User: The target is a bacterial dienelactone hydrolase, and the site mixes nonpolar side chains with charged ones, many of them acidic. How can a small helical binder cover such a surface without stranding charges away from water?

Target sequence: MAEVLLFHHVLGRTAGMEALAERFREAGHTVHLPDLFEGRTFTDRGTARAYVDEVGFDTLVERGRVVAEDLPRELVYAGISLGALPAQLLTQTRLGARAAVLISAAGAPSDFDAPWPRGVPVQVHLKEDDPLMDEGDLAAARSIVEVVPDAELFRYPGATHLFTEAGYADHDPAATDLLVERVTALLGRV

Starting binder: SLSAEEEKDALFQRRAKRFAAKVLPERVKQDEAEAGKPFTEAEKQEVFDRVVGILLTLIRQFSKKL

Computed backbone of the complex, before any changes:
Amino acid sequence: MAEVLLFHHVLGRTAGMEALAERFREAGHTVHLPDLFEGRTFTDRGTARAYVDEVGFDTLVERGRVVAEDLPRELVYAGISLGALPAQLLTQTRLGARAAVLISAAGAPSDFDAPWPRGVPVQVHLKEDDPLMDEGDLAAARSIVEVVPDAELFRYPGATHLFTEAGYADHDPAATDLLVERVTALLGRV
Amino acid sequence: SLSAEEEKDALFQRRAKRFAAKVLPERVKQDEAEAGKPFTEAEKQEVFDRVVGILLTLIRQFSKKL
């Protein structure tokens, strides 16, 4: 059994995020899915982006850091899209990380103010033609594979960003099922 | 527009500096321990500037995922 701290994407702690968390709970894991948006959810990226610009991404990252301080050190950090930043930051800077799961976004480990922790596996999950990923984003994901000995980079056919979000236009059920299978396998061995 | 992008960049700078100020005491303490000496105010300023730069880079990269 693993204990997961899962950070939501730009639409907030939606029913789709709760459904994804529940799939990991059904596999026997503890999942914390904090609400970084103070109760707000969005159905449209434009409105969601305006909210994030207003509140500030730094504020959202700090909220994630504060939530982690109230949890055990031995966590799997997971995040989707903008949620991947606090997940990766905590993996690299908070002692005790057990693994990282970065979905639809990842940063180069060298861009963080700490090295990748020894013995900590990572999975990166990206759509092949994600319209919000550029060459720099792909280079960052590949640098994780180069630097982290136990790294898996999974690519999924298609051109959507929030592909795990049930009820949203991006949703790809087949890719999501495969993602859950792969993440659950990681969670079973950490 | 250039004006919209300049305002967004200024906002990111202010936010990165605010976050860096919150974490600076712990980061300086860690760096002092690794260096084996206390830091001058100039050295603390260098730590602050480094943290600001790292945060700006990360915030900009990840904000593109909106």

Reply: Comparing variants with the baseline, the best design so far, offers a way to find out. All structures and binding outcomes here come from computation rather than measurement.

User: What happens to the binder with proline in place of Leu11, asparagine in place of Ser63 and glutamate in place of Leu66?

Reply: Computed binding goes down, and the start remains the baseline. Leu66, at the binder's tip, originally rests against target Val10, Arg49, Val52 and Leu82, while the other two positions make little contact. The variant has no reliable modelled pose. Glutamate may suit that largely nonpolar patch poorly, and proline may disturb the first helix.

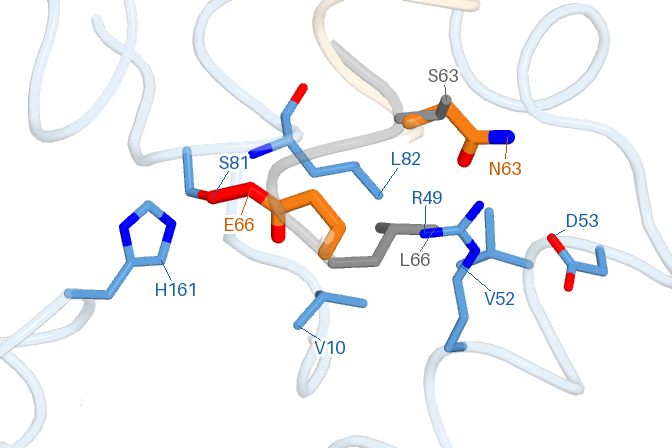
Glutamate in place of Leu66 and asparagine in place of Ser63 near target Val10, Arg49 and Leu82, with old side chains gray, new ones orange and target residues blue. Throughout, dashed lines are the polar contacts of just the one model drawn; the description keeps to bonds found in a majority of the models.

User: And serine in place of Phe62, in the second helix?

Reply: The calculation disfavors it. The original ring lies among target Phe57, Ala84, Leu85 and Ala105 through Gly107. The variant cannot be placed confidently, but small, polar serine would probably leave that space unfilled.

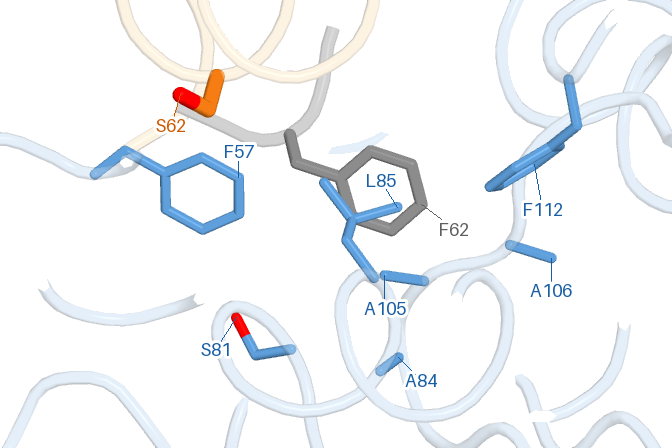
Serine in place of Phe62, near target Phe57, Leu85 and Ala105.

User: What about arginine in place of Phe19 and lysine in place of Arg27, both in the first helix?

Reply: The pair is predicted to be neutral and is not kept. Arg19 forms a salt bridge with target Glu62 but approaches the target's positive Arg65, effects that may cancel. Lys27 preserves the salt bridge to target Asp113.

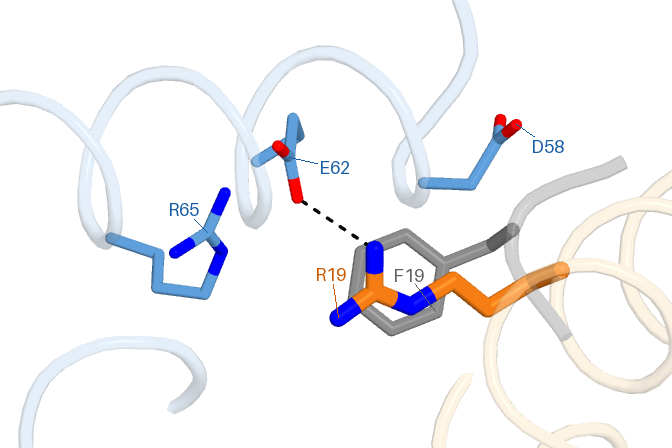
Arginine in place of Phe19, near target Asp58, Glu62 and Arg65.

User: Isoleucine in place of Leu58, with threonine in place of Lys65?

Reply: Computed binding is about level, so the baseline stands. Leu58 touches target Leu85, Asp111 and Phe112, and Lys65 pairs with target Asp137. With no trustworthy pose for the variant, the contacts cannot explain this tolerance.

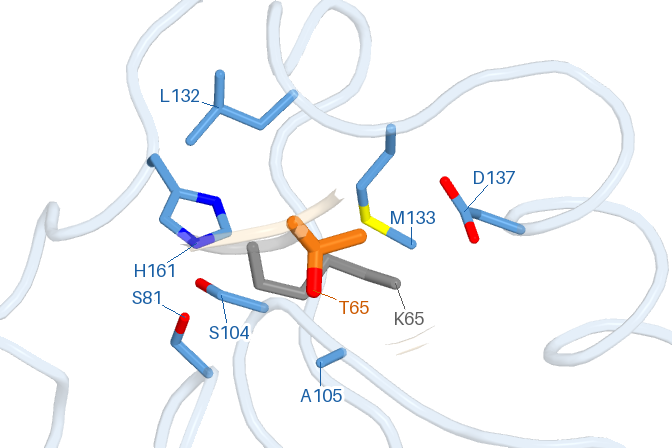
Threonine in place of Lys65, near target Ala105, Asp137 and His161.

User: How about asparagine in place of Arg27, proline in place of Arg50 and phenylalanine in place of Leu58?

Reply: That combination is predicted to be deleterious. Both arginines form salt bridges with target Asp113, which neither replacement can do. Proline may also distort the second helix, and the ring may crowd target Phe112, but the new pose is uncertain.

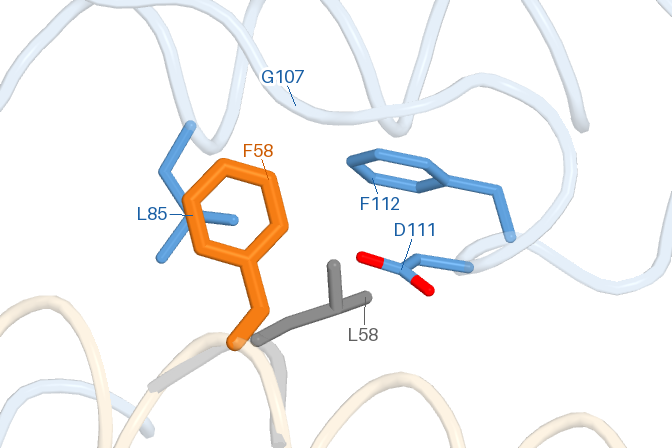
Phenylalanine in place of Leu58, near target Leu85, Asp111 and Phe112.

User: Lysine in place of Arg27, proline in place of Arg50 and isoleucine in place of Phe62?

Reply: Computed binding drops. The swaps remove Arg50's charge beside target Asp113 and the ring beside target Leu85. No dependable pose emerges, so those losses and a proline within a helix are only plausible causes.

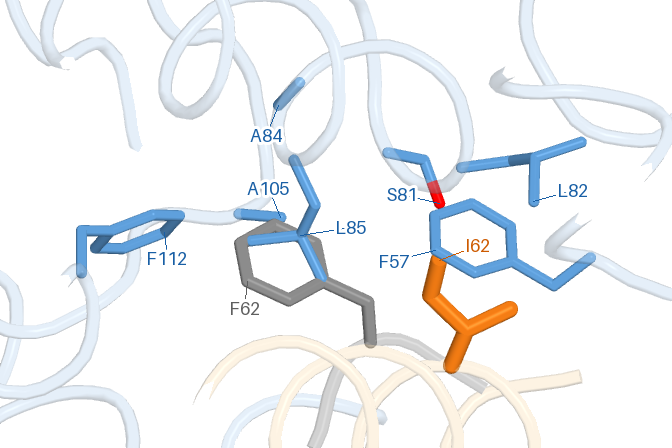
Isoleucine in place of Phe62, near target Phe57, Ala84 and Leu85.

User: What of histidine in place of both Arg27 and Thr57?

Reply: The calculation is indifferent, and the start is still the baseline. His27 hydrogen-bonds to target Asp113 without the former salt bridge. His57 hydrogen-bonds to target Asp111, which threonine only grazes, so gain and loss may balance.

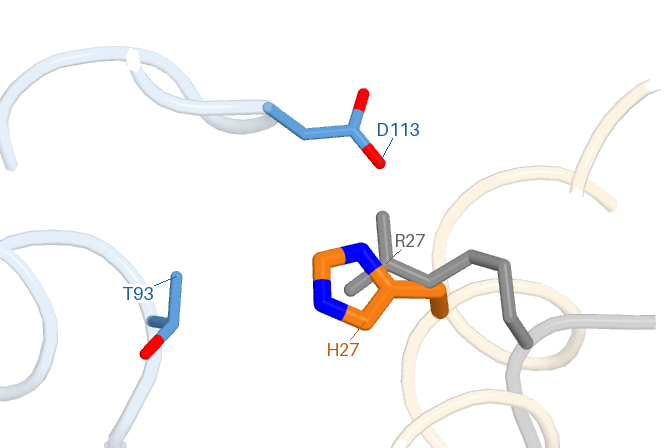
Histidine in place of Arg27, near target Thr93 and Asp113.

User: And glutamine in place of Arg15, in the first helix?

Reply: Computed binding goes up sharply, making this the baseline. Arginine pairs with target Asp58 and hydrogen-bonds to the backbone of target Asp53 and Glu54. Glutamine bonds instead to the backbone of target Phe57, and binder Ser63 and Leu66 settle against that residue as binder Phe62 leaves it. The shorter side chain may let the binder seat better, even at the cost of a salt bridge.

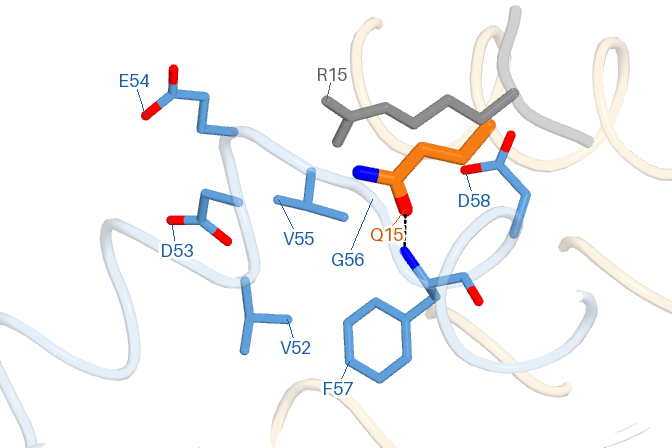
Glutamine in place of Arg15, near target Gly56, Phe57 and Asp58.

User: Phenylalanine in place of Leu55, in the second helix?

Reply: This swap is strongly favored by the calculation and carried forward. Leucine has no lasting contact with the target, whereas phenylalanine reaches target Phe57, Asp58 and Val61. Binder Phe19 also shifts to target Leu89. The larger ring probably covers nonpolar surface beyond leucine's reach.

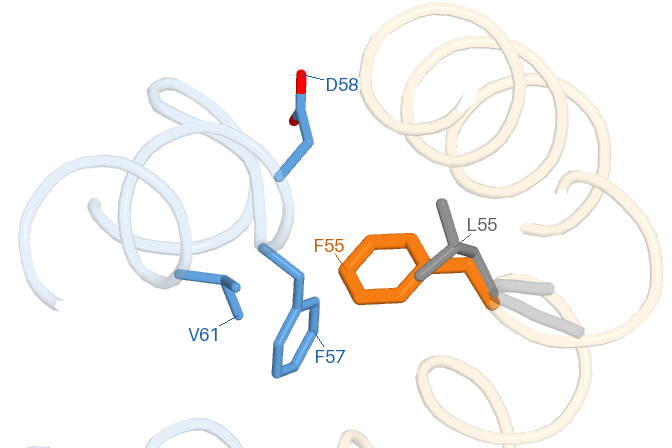
Phenylalanine in place of Leu55, near target Phe57, Asp58 and Val61.

User: What about tyrosine in place of Phe62 and glutamate in place of Leu66?

Reply: Together they lower computed binding. Tyr62 retains part of the ring's packing but loses target Ala106 and Gly107. Glu66 touches only target Arg49, giving up all of leucine's nonpolar partners. Lost packing is a likely cause, though the variant isolates neither swap.

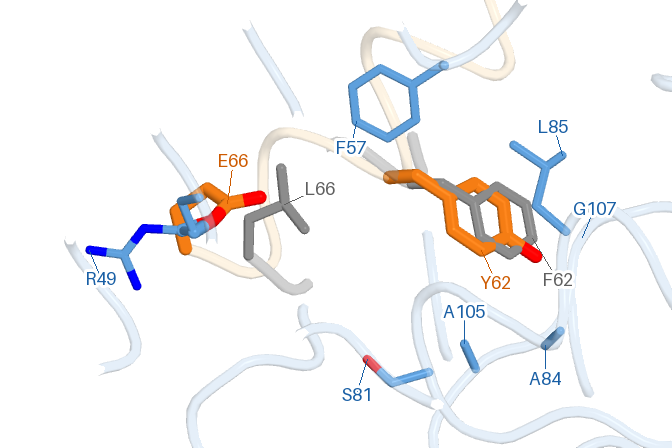
Tyrosine in place of Phe62 and glutamate in place of Leu66, near target Arg49, Ala84 and Leu85.

User: Leucine in place of Phe12, tyrosine in place of Phe19 and leucine in place of Lys65?

Reply: The set is predicted to be beneficial, and all three join the baseline. Leu12 packs against target Phe57, which the old ring merely brushes, and Tyr19 stays on target Leu89. Leu65 gives up the salt bridge to target Asp137 and lies against target Ala105, Leu132 and His161. Better nonpolar packing may explain the gain, but no single swap can take the credit.

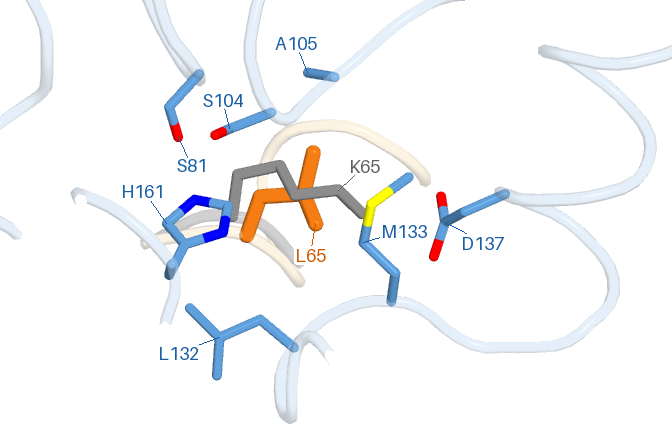
Leucine in place of Lys65, near target Ala105, Leu132 and His161.

User: How about glutamine in place of Phe62 and tryptophan in place of Leu66?

Reply: Computed binding falls steeply. Of the ring's partners, Gln62 keeps only target Leu85. Trp66, despite its bulk, loses target Arg49 and Val52. This end of the binder seems to need the proper shape as well as nonpolar character.

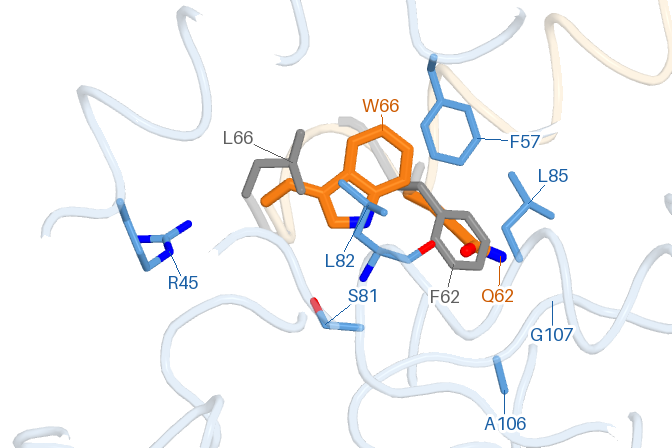
Tryptophan in place of Leu66 and glutamine in place of Phe62, near target Phe57, Leu82 and Leu85.

User: And lysine in place of Arg27 on its own?

Reply: It is predicted to be neutral and is not adopted. Lysine loses the packing and backbone hydrogen bond with target Asp113 but retains the salt bridge, suggesting that arginine's extra contacts add little.

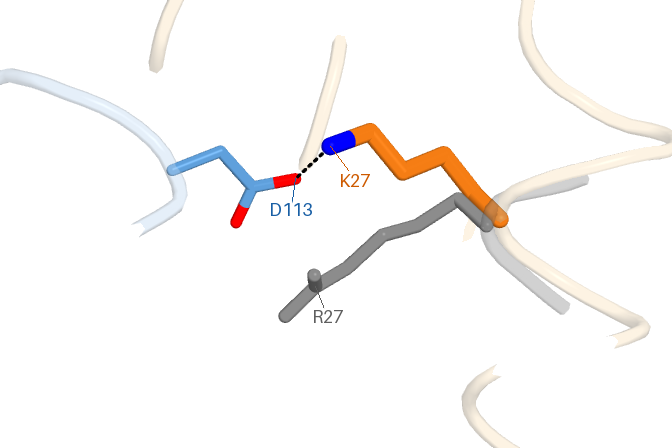
Lysine in place of Arg27, near target Asp113.

User: Glutamate in place of Asp31, in the first helix?

Reply: Computed binding hardly moves, and the baseline stays. Neither side chain steadily touches the target, and the charge is unchanged.

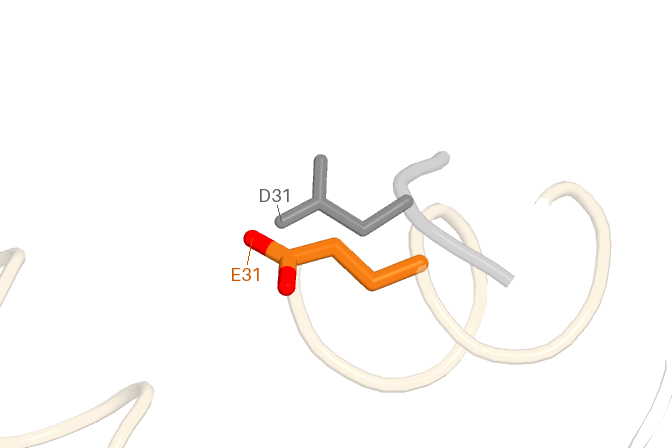
Glutamate in place of Asp31, with no target residue close enough to draw.

User: What about lysine in place of both Arg27 and Ile54?

Reply: The calculation favors this variant, which becomes the baseline. Ile54 rests on target Phe112 and Asp113. Lys54 forms a salt bridge with that aspartate, touches target Asp111 and hydrogen-bonds to the backbone of target Ser110. Lys27 also engages target Asp113, but since that swap is neutral alone, the gain probably comes from Lys54 bringing positive charge to an acidic patch.

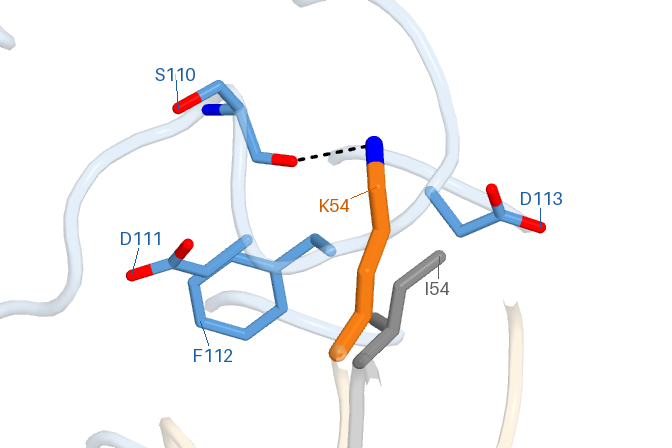
Lysine in place of Ile54, near target Ser110, Asp111 and Asp113.

User: Leucine in place of Phe55, methionine in place of Leu58 and asparagine in place of Leu65?

Reply: These are disfavored by the calculation. Position 55 loses its hold on the target, and Met58 trades target Leu85 for Gly107. Asn65 replaces nonpolar packing with hydrogen bonds to target Asp137 and the backbone of target Leu132. The earlier single swap at 55 suggests that losing the ring contributes.

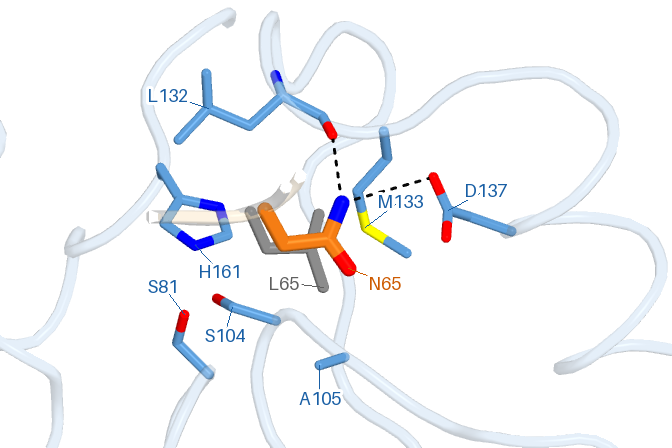
Asparagine in place of Leu65, near target Leu132, Asp137 and His161.

User: Lysine in place of Phe55, with glutamine in place of Ile59?

Reply: The pair is predicted to be severely deleterious. Lys55 finds no steady partner, not even target Asp58, and Gln59 only skims target Phe57, where isoleucine packs. Binder Leu12 and Gln15 lose their contacts with that residue too, suggesting that the surrounding interface loosens.

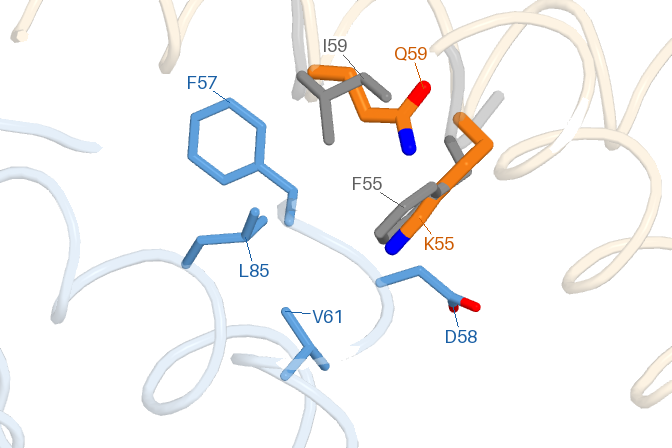
Lysine in place of Phe55 and glutamine in place of Ile59, near target Phe57, Asp58 and Val61.

User: And serine in place of Leu11?

Reply: Computed binding is essentially unchanged, so leucine stays. Serine scarcely reaches target Asp53, which leucine packs against, so that contact appears to matter little.

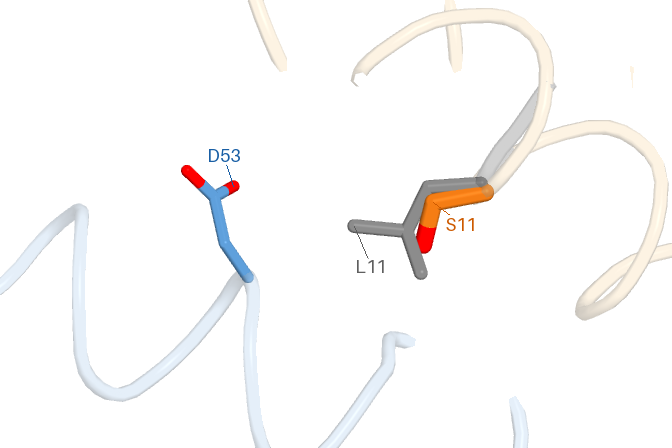
Serine in place of Leu11, near target Asp53.

User: Which design comes out best overall?

Reply: The predictions put this sequence first: SLSAEEEKDALLQRQAKRYAAKVLPEKVKQDEAEAGKPFTEAEKQEVFDRVVGKFLTLIRQFSKLL

It carries Leu12, Gln15, Tyr19, Lys27, Lys54, Phe55 and Leu65. Its computed binding is far above that of the start, and its interface is modelled with confidence.

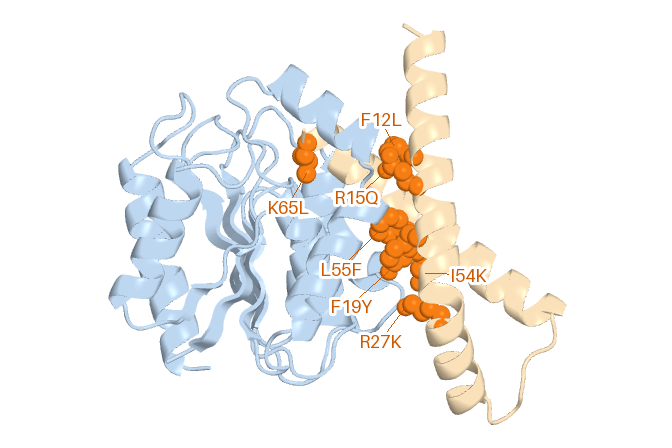
The whole final complex, with the target pale blue, the binder pale orange and side chains that differ from the start as orange spheres.

User: So what does this target want from a binder?

Reply: The predictions favor nonpolar cover around target Phe57, Val61 and Leu85. The clearest evidence is for phenylalanine at binder positions 55 and 62, with glutamine at 15 bonding to the nearby target backbone. Binder Leu12, Ile59, Leu65 and Leu66 extend the packing, though their support comes from combined swaps. Beside target Asp111 and Asp113, positive charge is favored, notably lysine at binder position 54, while binder positions 11, 27 and 31 tolerate some change.

The calculations disfavor variants that remove the ring at binder position 55 or 62, put glutamate or tryptophan at 66, or place proline in a helix. They also suggest that a salt bridge is not always worth keeping, since favored variants give one up at binder positions 15 and 65.